Researcher: The target is a BolA family transcriptional regulator from Omnitrophica bacterium: MLSKDKIEEILYQSINVDRLVIMDDSAKHTGHAESVKSGGGHFAIHIVSDDFIGKTRVQRHKMIYTVLNDYMGQDIHALAIKAQTMAELEQK

The starting nanobody, numbered sequentially along its chain, is: QVQLQESGGGLVQPGGSLRLSCAASGSTVKTASVGWYRQAPGKQREPVAISIIIAPPGYAEPVKGRFTISRDNAQNKVYLQMNSLKPEDTAVYYCWLRDYRTGEQSWGQGTQVTVSS

Modeller: All structures and binding effects here are computed predictions that experiments would have to confirm.

Researcher: What happens with binder Lys30 to Ser in CDR1, plus Asp99 to Ser and Gly103 to Leu in CDR3?

Modeller: The design ranks far better and becomes the incumbent. Gly103 has no stable contact, whereas Leu103 rests against target Gln13, in a helix. Positions 30 and 99 make no lasting contact before or after. The added packing may explain the gain, but the three mutations are not separated.

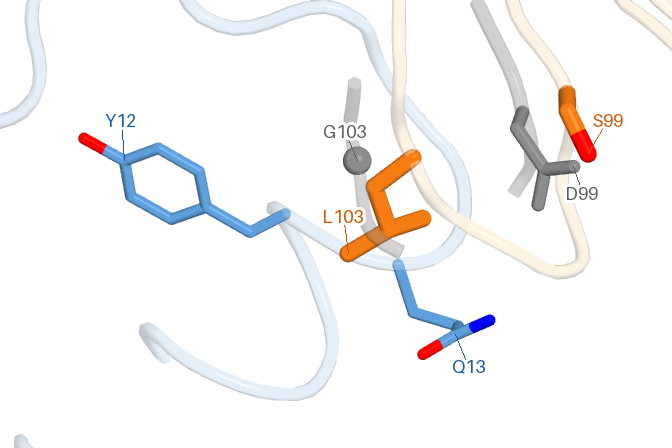
Gly103 to Leu and Asp99 to Ser, with old side chains gray, new ones orange, and target Tyr12 and Gln13 blue. The close-ups each come from a single predicted structure, whose polar contacts are dashed; some don't hold up in repeat predictions, and the text doesn't count them.

Researcher: How about Gly58 to His in CDR2, with Arg98 to Ser and Leu103 to Ala in CDR3?

Modeller: The predicted effect is strongly negative, so the incumbent stays. There, Arg98 hydrogen bonds to the target's Tyr12 backbone and to Asn16, Leu103 meets target Gln13, and Gly58 grazes target Ile53 and Lys55. The variant has no reliable pose, so lost reach in CDR3 and added bulk at 58 are only possible causes.

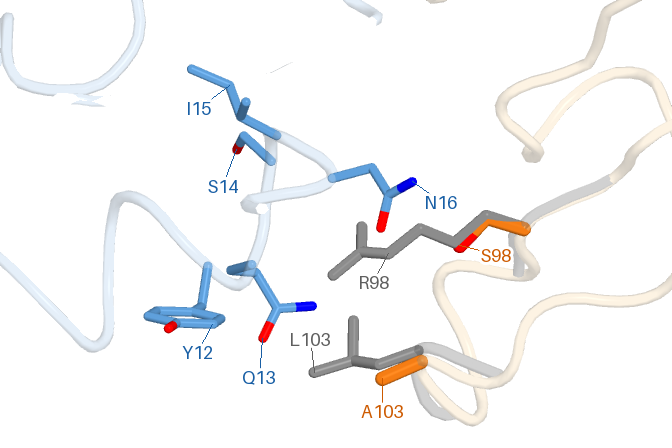
Arg98 to Ser and Leu103 to Ala, overlaid on the earlier pose, with target Tyr12 through Asn16.

Researcher: And Gly58 to Ser alone?

Modeller: It ranks far worse and is dropped. Glycine lies lightly against the target loop carrying Ile53 and Lys55, and with serine no convincing complex emerges. There may be no room for a side chain, or the binder may need a backbone shape that glycine adopts most easily.

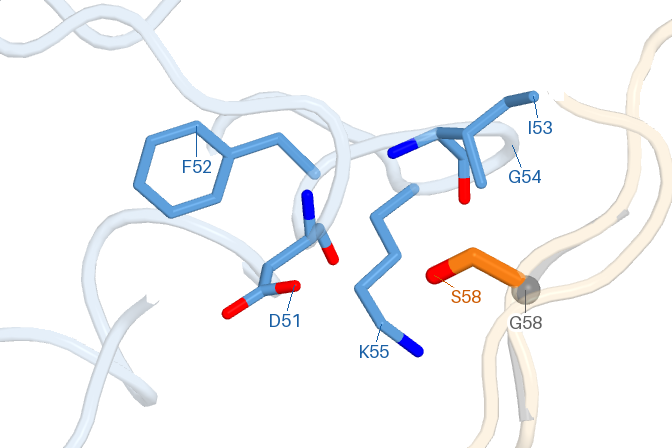
Gly58 to Ser, placed on the earlier pose, with target Ile53, Gly54 and Lys55.

Researcher: What about Ala32 to Ser in CDR1 and Arg101 to Ser in CDR3?

Modeller: The pair is computed to be favorable, and both are carried forward. One adds a hydroxyl and the other removes a positive charge, but neither position steadily touches the target before or after. The contacts do not explain this gain.

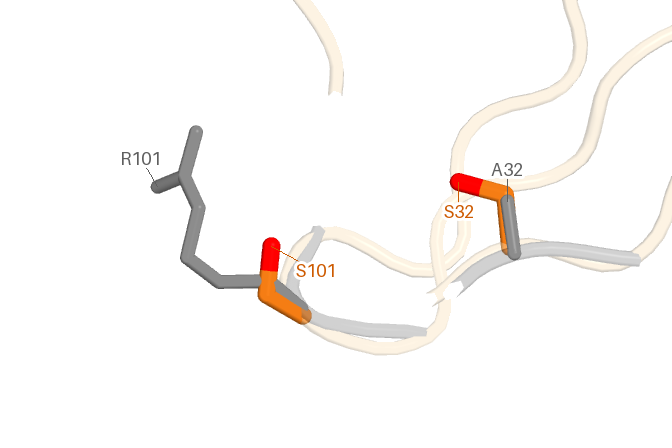
Ala32 to Ser and Arg101 to Ser, with no target residue near enough to draw.

Researcher: Suppose we combine Ala55 to Gly and Gly58 to Ser in CDR2 with Gln105 to Ser in CDR3?

Modeller: That design is much less likely to bind, by the model, and is set aside. In the incumbent, Ala55 sits against target Met63 and Gln105 hydrogen bonds to target Asn16. Shortening them could forfeit both contacts, but the variant cannot be placed confidently. Since Ser58 is already damaging alone, the other two cannot be judged.

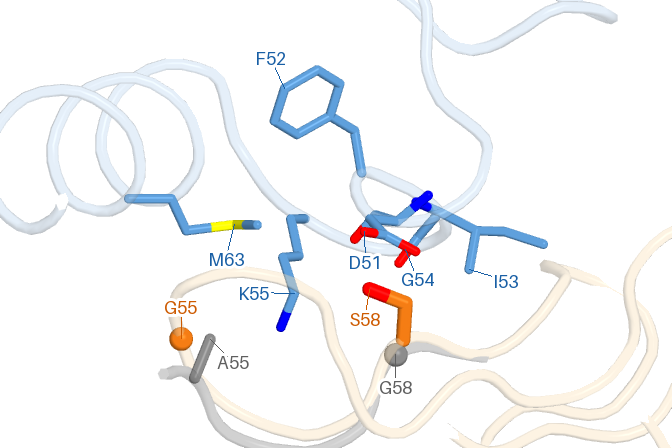
Gly58 to Ser and Ala55 to Gly, overlaid on the earlier pose, with target Ile53, Lys55 and Met63.

Researcher: What does Thr28 to Ser do in CDR1?

Modeller: It ranks about the same, so the incumbent keeps threonine. Neither residue holds a contact with the target, which fits the loss of a methyl group making little difference.

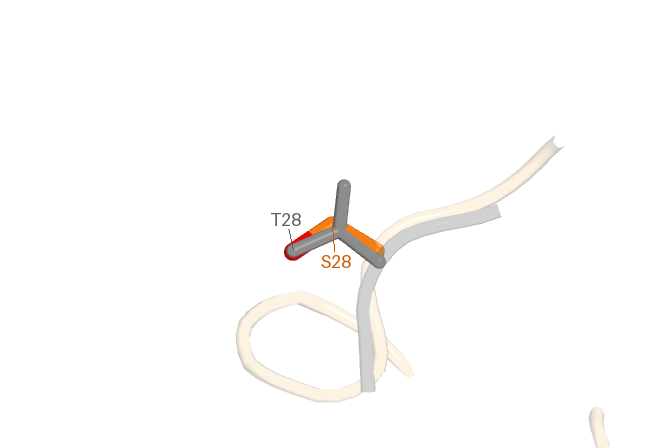
Thr28 to Ser, with no target residue close enough to show.

Researcher: And Gly58 to Ala?

Modeller: It is computed to be highly unfavorable, and glycine stays. The light touch on target Ile53 and Lys55 gives way to an uncertain pose. Alanine adds only a methyl group, so serine's hydroxyl is probably not the issue. Having any side chain here may be.

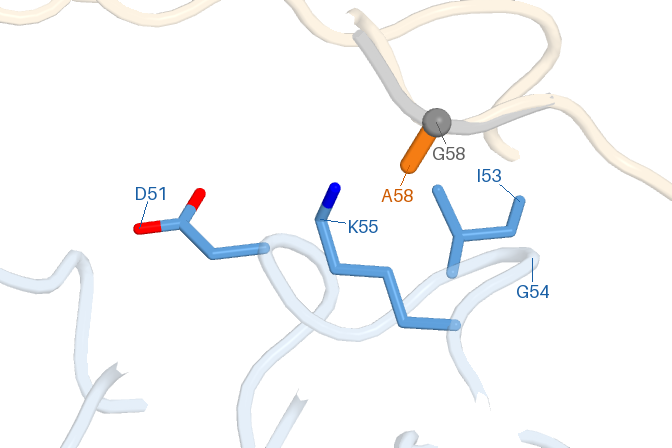
Gly58 to Ala, set on the earlier pose, with target Asp51, Ile53, Gly54 and Lys55.

Researcher: How does Gly58 to Gln fare alongside Arg98 to Gln?

Modeller: It ranks far worse, and neither is kept. Glutamine can hydrogen bond, but it is shorter than arginine and uncharged, so it might not span target Tyr12 and Asn16. No dependable pose is available to check that, and filling position 58 could account for the result alone.

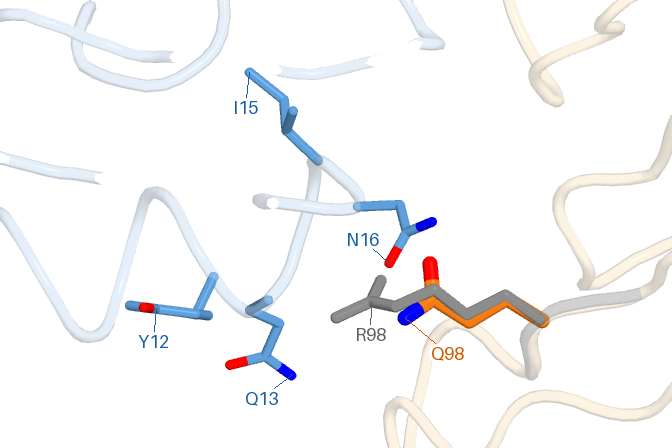
Arg98 to Gln, overlaid on the earlier pose, with target Tyr12, Gln13, Ile15 and Asn16.

Researcher: What of Ile50 to Tyr and Pro56 to Ala, both in CDR2?

Modeller: The predicted effect is strongly negative, and the incumbent stands. Its Ile50 nestles against target Asp50 and Ile53, while the Pro56 backbone hydrogen bonds to target Lys55. The variant finds no clear placement. Tyrosine may be too large, or alanine may loosen a backbone that proline holds in position.

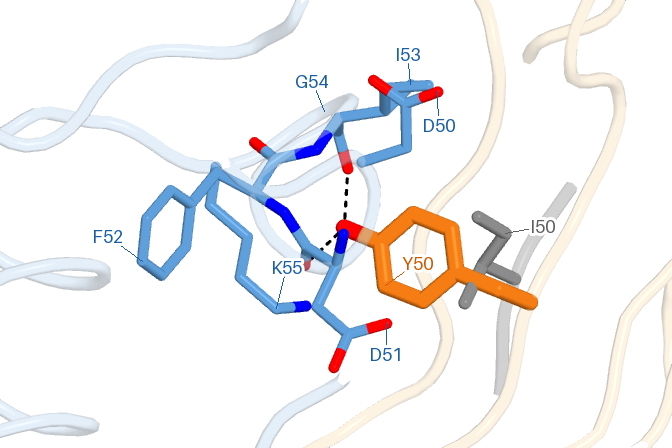
Ile50 to Tyr, with target Asp50 through Lys55.

Researcher: And Ile52 to Phe in CDR2, together with Gly58 to Tyr and Gln105 to Val?

Modeller: By the model this is much less likely to bind, so it is discarded. The incumbent's Ile52 leans on target Asp51, and its Gln105 makes a hydrogen bond to target Asn16 that a valine side chain cannot. With the pose unresolved and a large ring replacing Gly58, the blame cannot be divided.

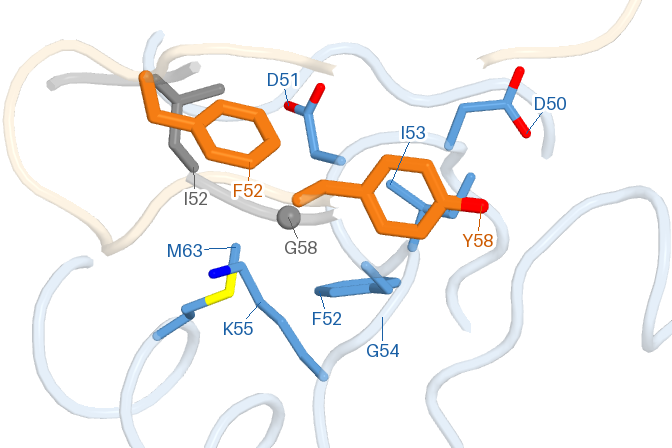
Ile52 to Phe and Gly58 to Tyr, placed on the earlier pose, with target Asp50 through Lys55 and Met63.

Researcher: What comes of Tyr59 to Lys in CDR2 with Tyr100 to Phe in CDR3?

Modeller: The design ranks far worse, and both tyrosines stay. Tyr59 only brushes target Ile53 and Gly54, and Tyr100 only skims target Gln13 and Ser14, yet the variant has no trustworthy pose. Such faint contacts hardly explain the drop. The ring at 59 or the hydroxyl at 100 might support the binder's own loops.

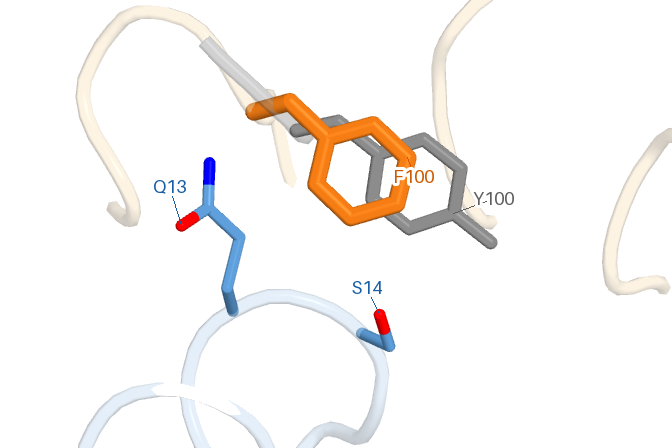
Tyr100 to Phe, overlaid on the earlier pose, with target Gln13 and Ser14.

Researcher: How about the binder's own Ile53 to Lys, in CDR2?

Modeller: The predicted effect is positive, and this becomes the incumbent. Neither residue steadily contacts the target, but packing appears elsewhere: binder Tyr37 on target Asp50, binder Ile50 on target Asp51, and binder Ile54 on target Ile15. The benefit looks indirect, perhaps because lysine favors solvent and lets the loop settle differently.

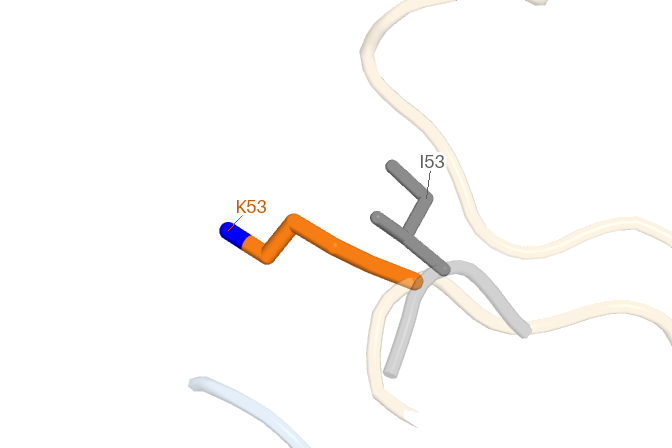
Binder Ile53 to Lys, with no target residue within drawing range.

Researcher: And Gly58 to Asp with Tyr59 to Phe?

Modeller: They are computed to be very unfavorable and are not adopted. The original residues lightly touch the target loop from Ile53 to Lys55, and the variant has no well-defined binding position. Phenylalanine removes only a hydroxyl, so the earlier designs make Asp58 the likelier cause, though it is not isolated here.

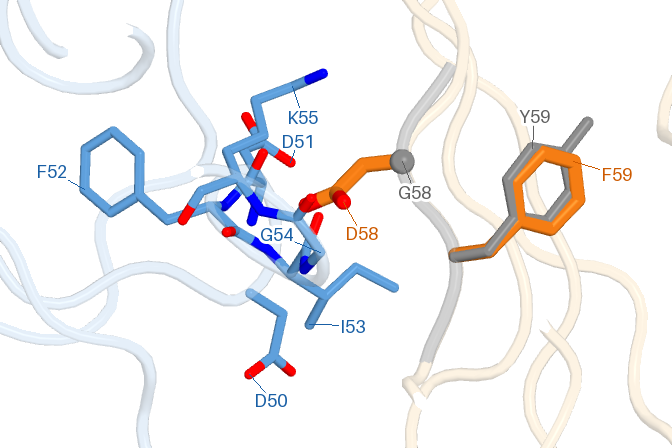
Gly58 to Asp and Tyr59 to Phe, set on the earlier pose, with target Asp50 through Lys55.

Researcher: What does Arg98 to Thr do by itself?

Modeller: It ranks far worse, so arginine is retained. Arg98 lies against target Asn16 and hydrogen bonds to both it and the target's Tyr12 backbone, while threonine yields no credible complex. This isolates position 98, and suggests that a short side chain cannot replace arginine's reach and multiple hydrogen bond donors.

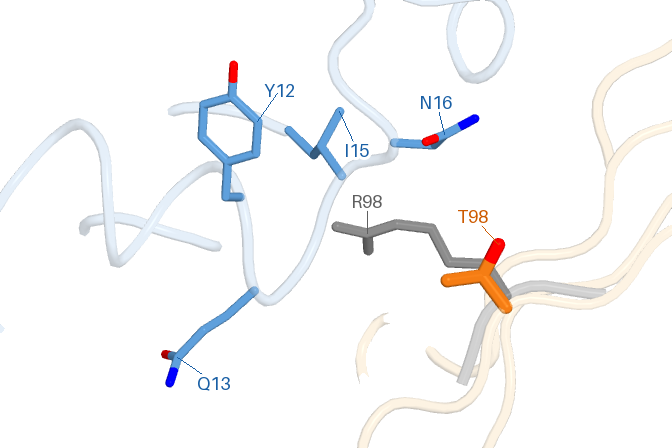
Arg98 to Thr, overlaid on the earlier pose, with target Tyr12 and Asn16.

Researcher: What about Ile52 to Gly paired with Arg98 to Gln?

Modeller: The model makes this much less likely to bind, leaving the incumbent unchanged. Glycine removes the side chain that meets target Asp51, and glutamine may miss arginine's bonds to target Tyr12 and Asn16. The pose is uncertain even with Gly58 intact, which fits a need for Arg98, although losing Ile52 may contribute.

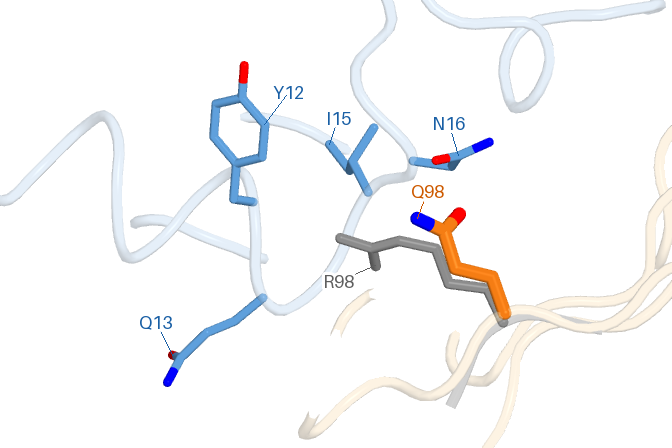
Arg98 to Gln, placed on the earlier pose, with target Tyr12, Ile15 and Asn16.

Researcher: And Trp96 to His with Leu103 to Gln, both in CDR3?

Modeller: The predicted effect is neutral, and neither is carried forward. Trp96 presses against target Asn16, which the smaller histidine scarcely reaches, while Gln103 meets target Gln13 as leucine does. Binder Arg98 trades its hydrogen bond to target Asn16 for one to the target's Ile15 backbone. Binder Tyr100 gains packing on target Ser14, and binder Tyr37 loses its packing on target Asp50. These shifts may roughly cancel.

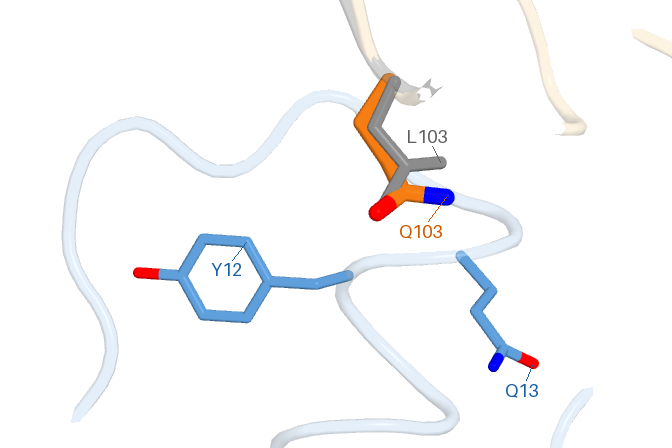
Leu103 to Gln, with target Tyr12 and Gln13.

Researcher: Which design is best overall?

Modeller: The one carrying Lys30 to Ser, Ala32 to Ser, Ile53 to Lys, Asp99 to Ser, Arg101 to Ser and Gly103 to Leu. It ranks far better than the start, with a confidently predicted interface. Its sequence is: QVQLQESGGGLVQPGGSLRLSCAASGSTVSTSSVGWYRQAPGKQREPVAISIKIAPPGYAEPVKGRFTISRDNAQNKVYLQMNSLKPEDTAVYYCWLRSYSTLEQSWGQGTQVTVSS

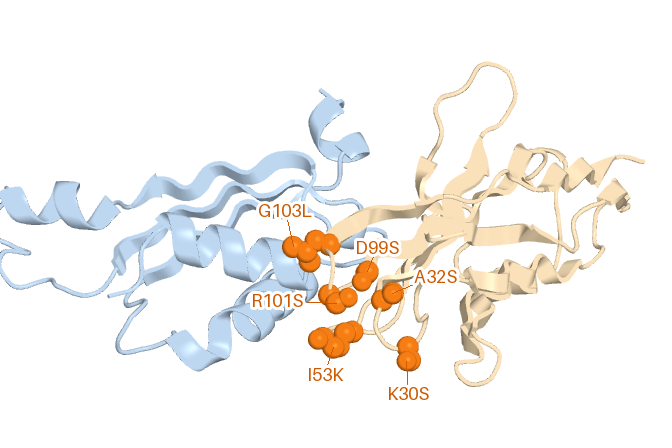
The whole final complex, with the target pale blue, the binder pale orange, and side chains that differ from the start as orange spheres.

Researcher: So what does this target want from a binder?

Modeller: The predictions favor engaging two patches. At target Tyr12 through Asn16, they favor a long hydrogen bond donor, binder Arg98, with Trp96 and Gln105 also meeting Asn16. A side chain at binder position 103 that reaches target Gln13 appears useful, and both leucine and glutamine make that contact.

At target Asp50 through Lys55 and Met63, the modelled interface uses nonpolar binder residues: Pro47, Ile50, Ile52, Ile54 and Ala55. Hydrogen bonds come from the binder's Pro56 backbone and its framework Tyr37 and Lys64. None of these is mutated alone, so their separate importance is uncertain. Away from direct contact, the predictions prefer lysine to isoleucine at binder position 53.

Above all, they favor keeping Gly58 and Arg98, since every design that adds a side chain at 58 or shortens 98 ranks far worse. They also disfavor Ile50 to Tyr combined with Pro56 to Ala, and Tyr59 to Lys combined with Tyr100 to Phe, so even a residue with faint contacts may not be free to change.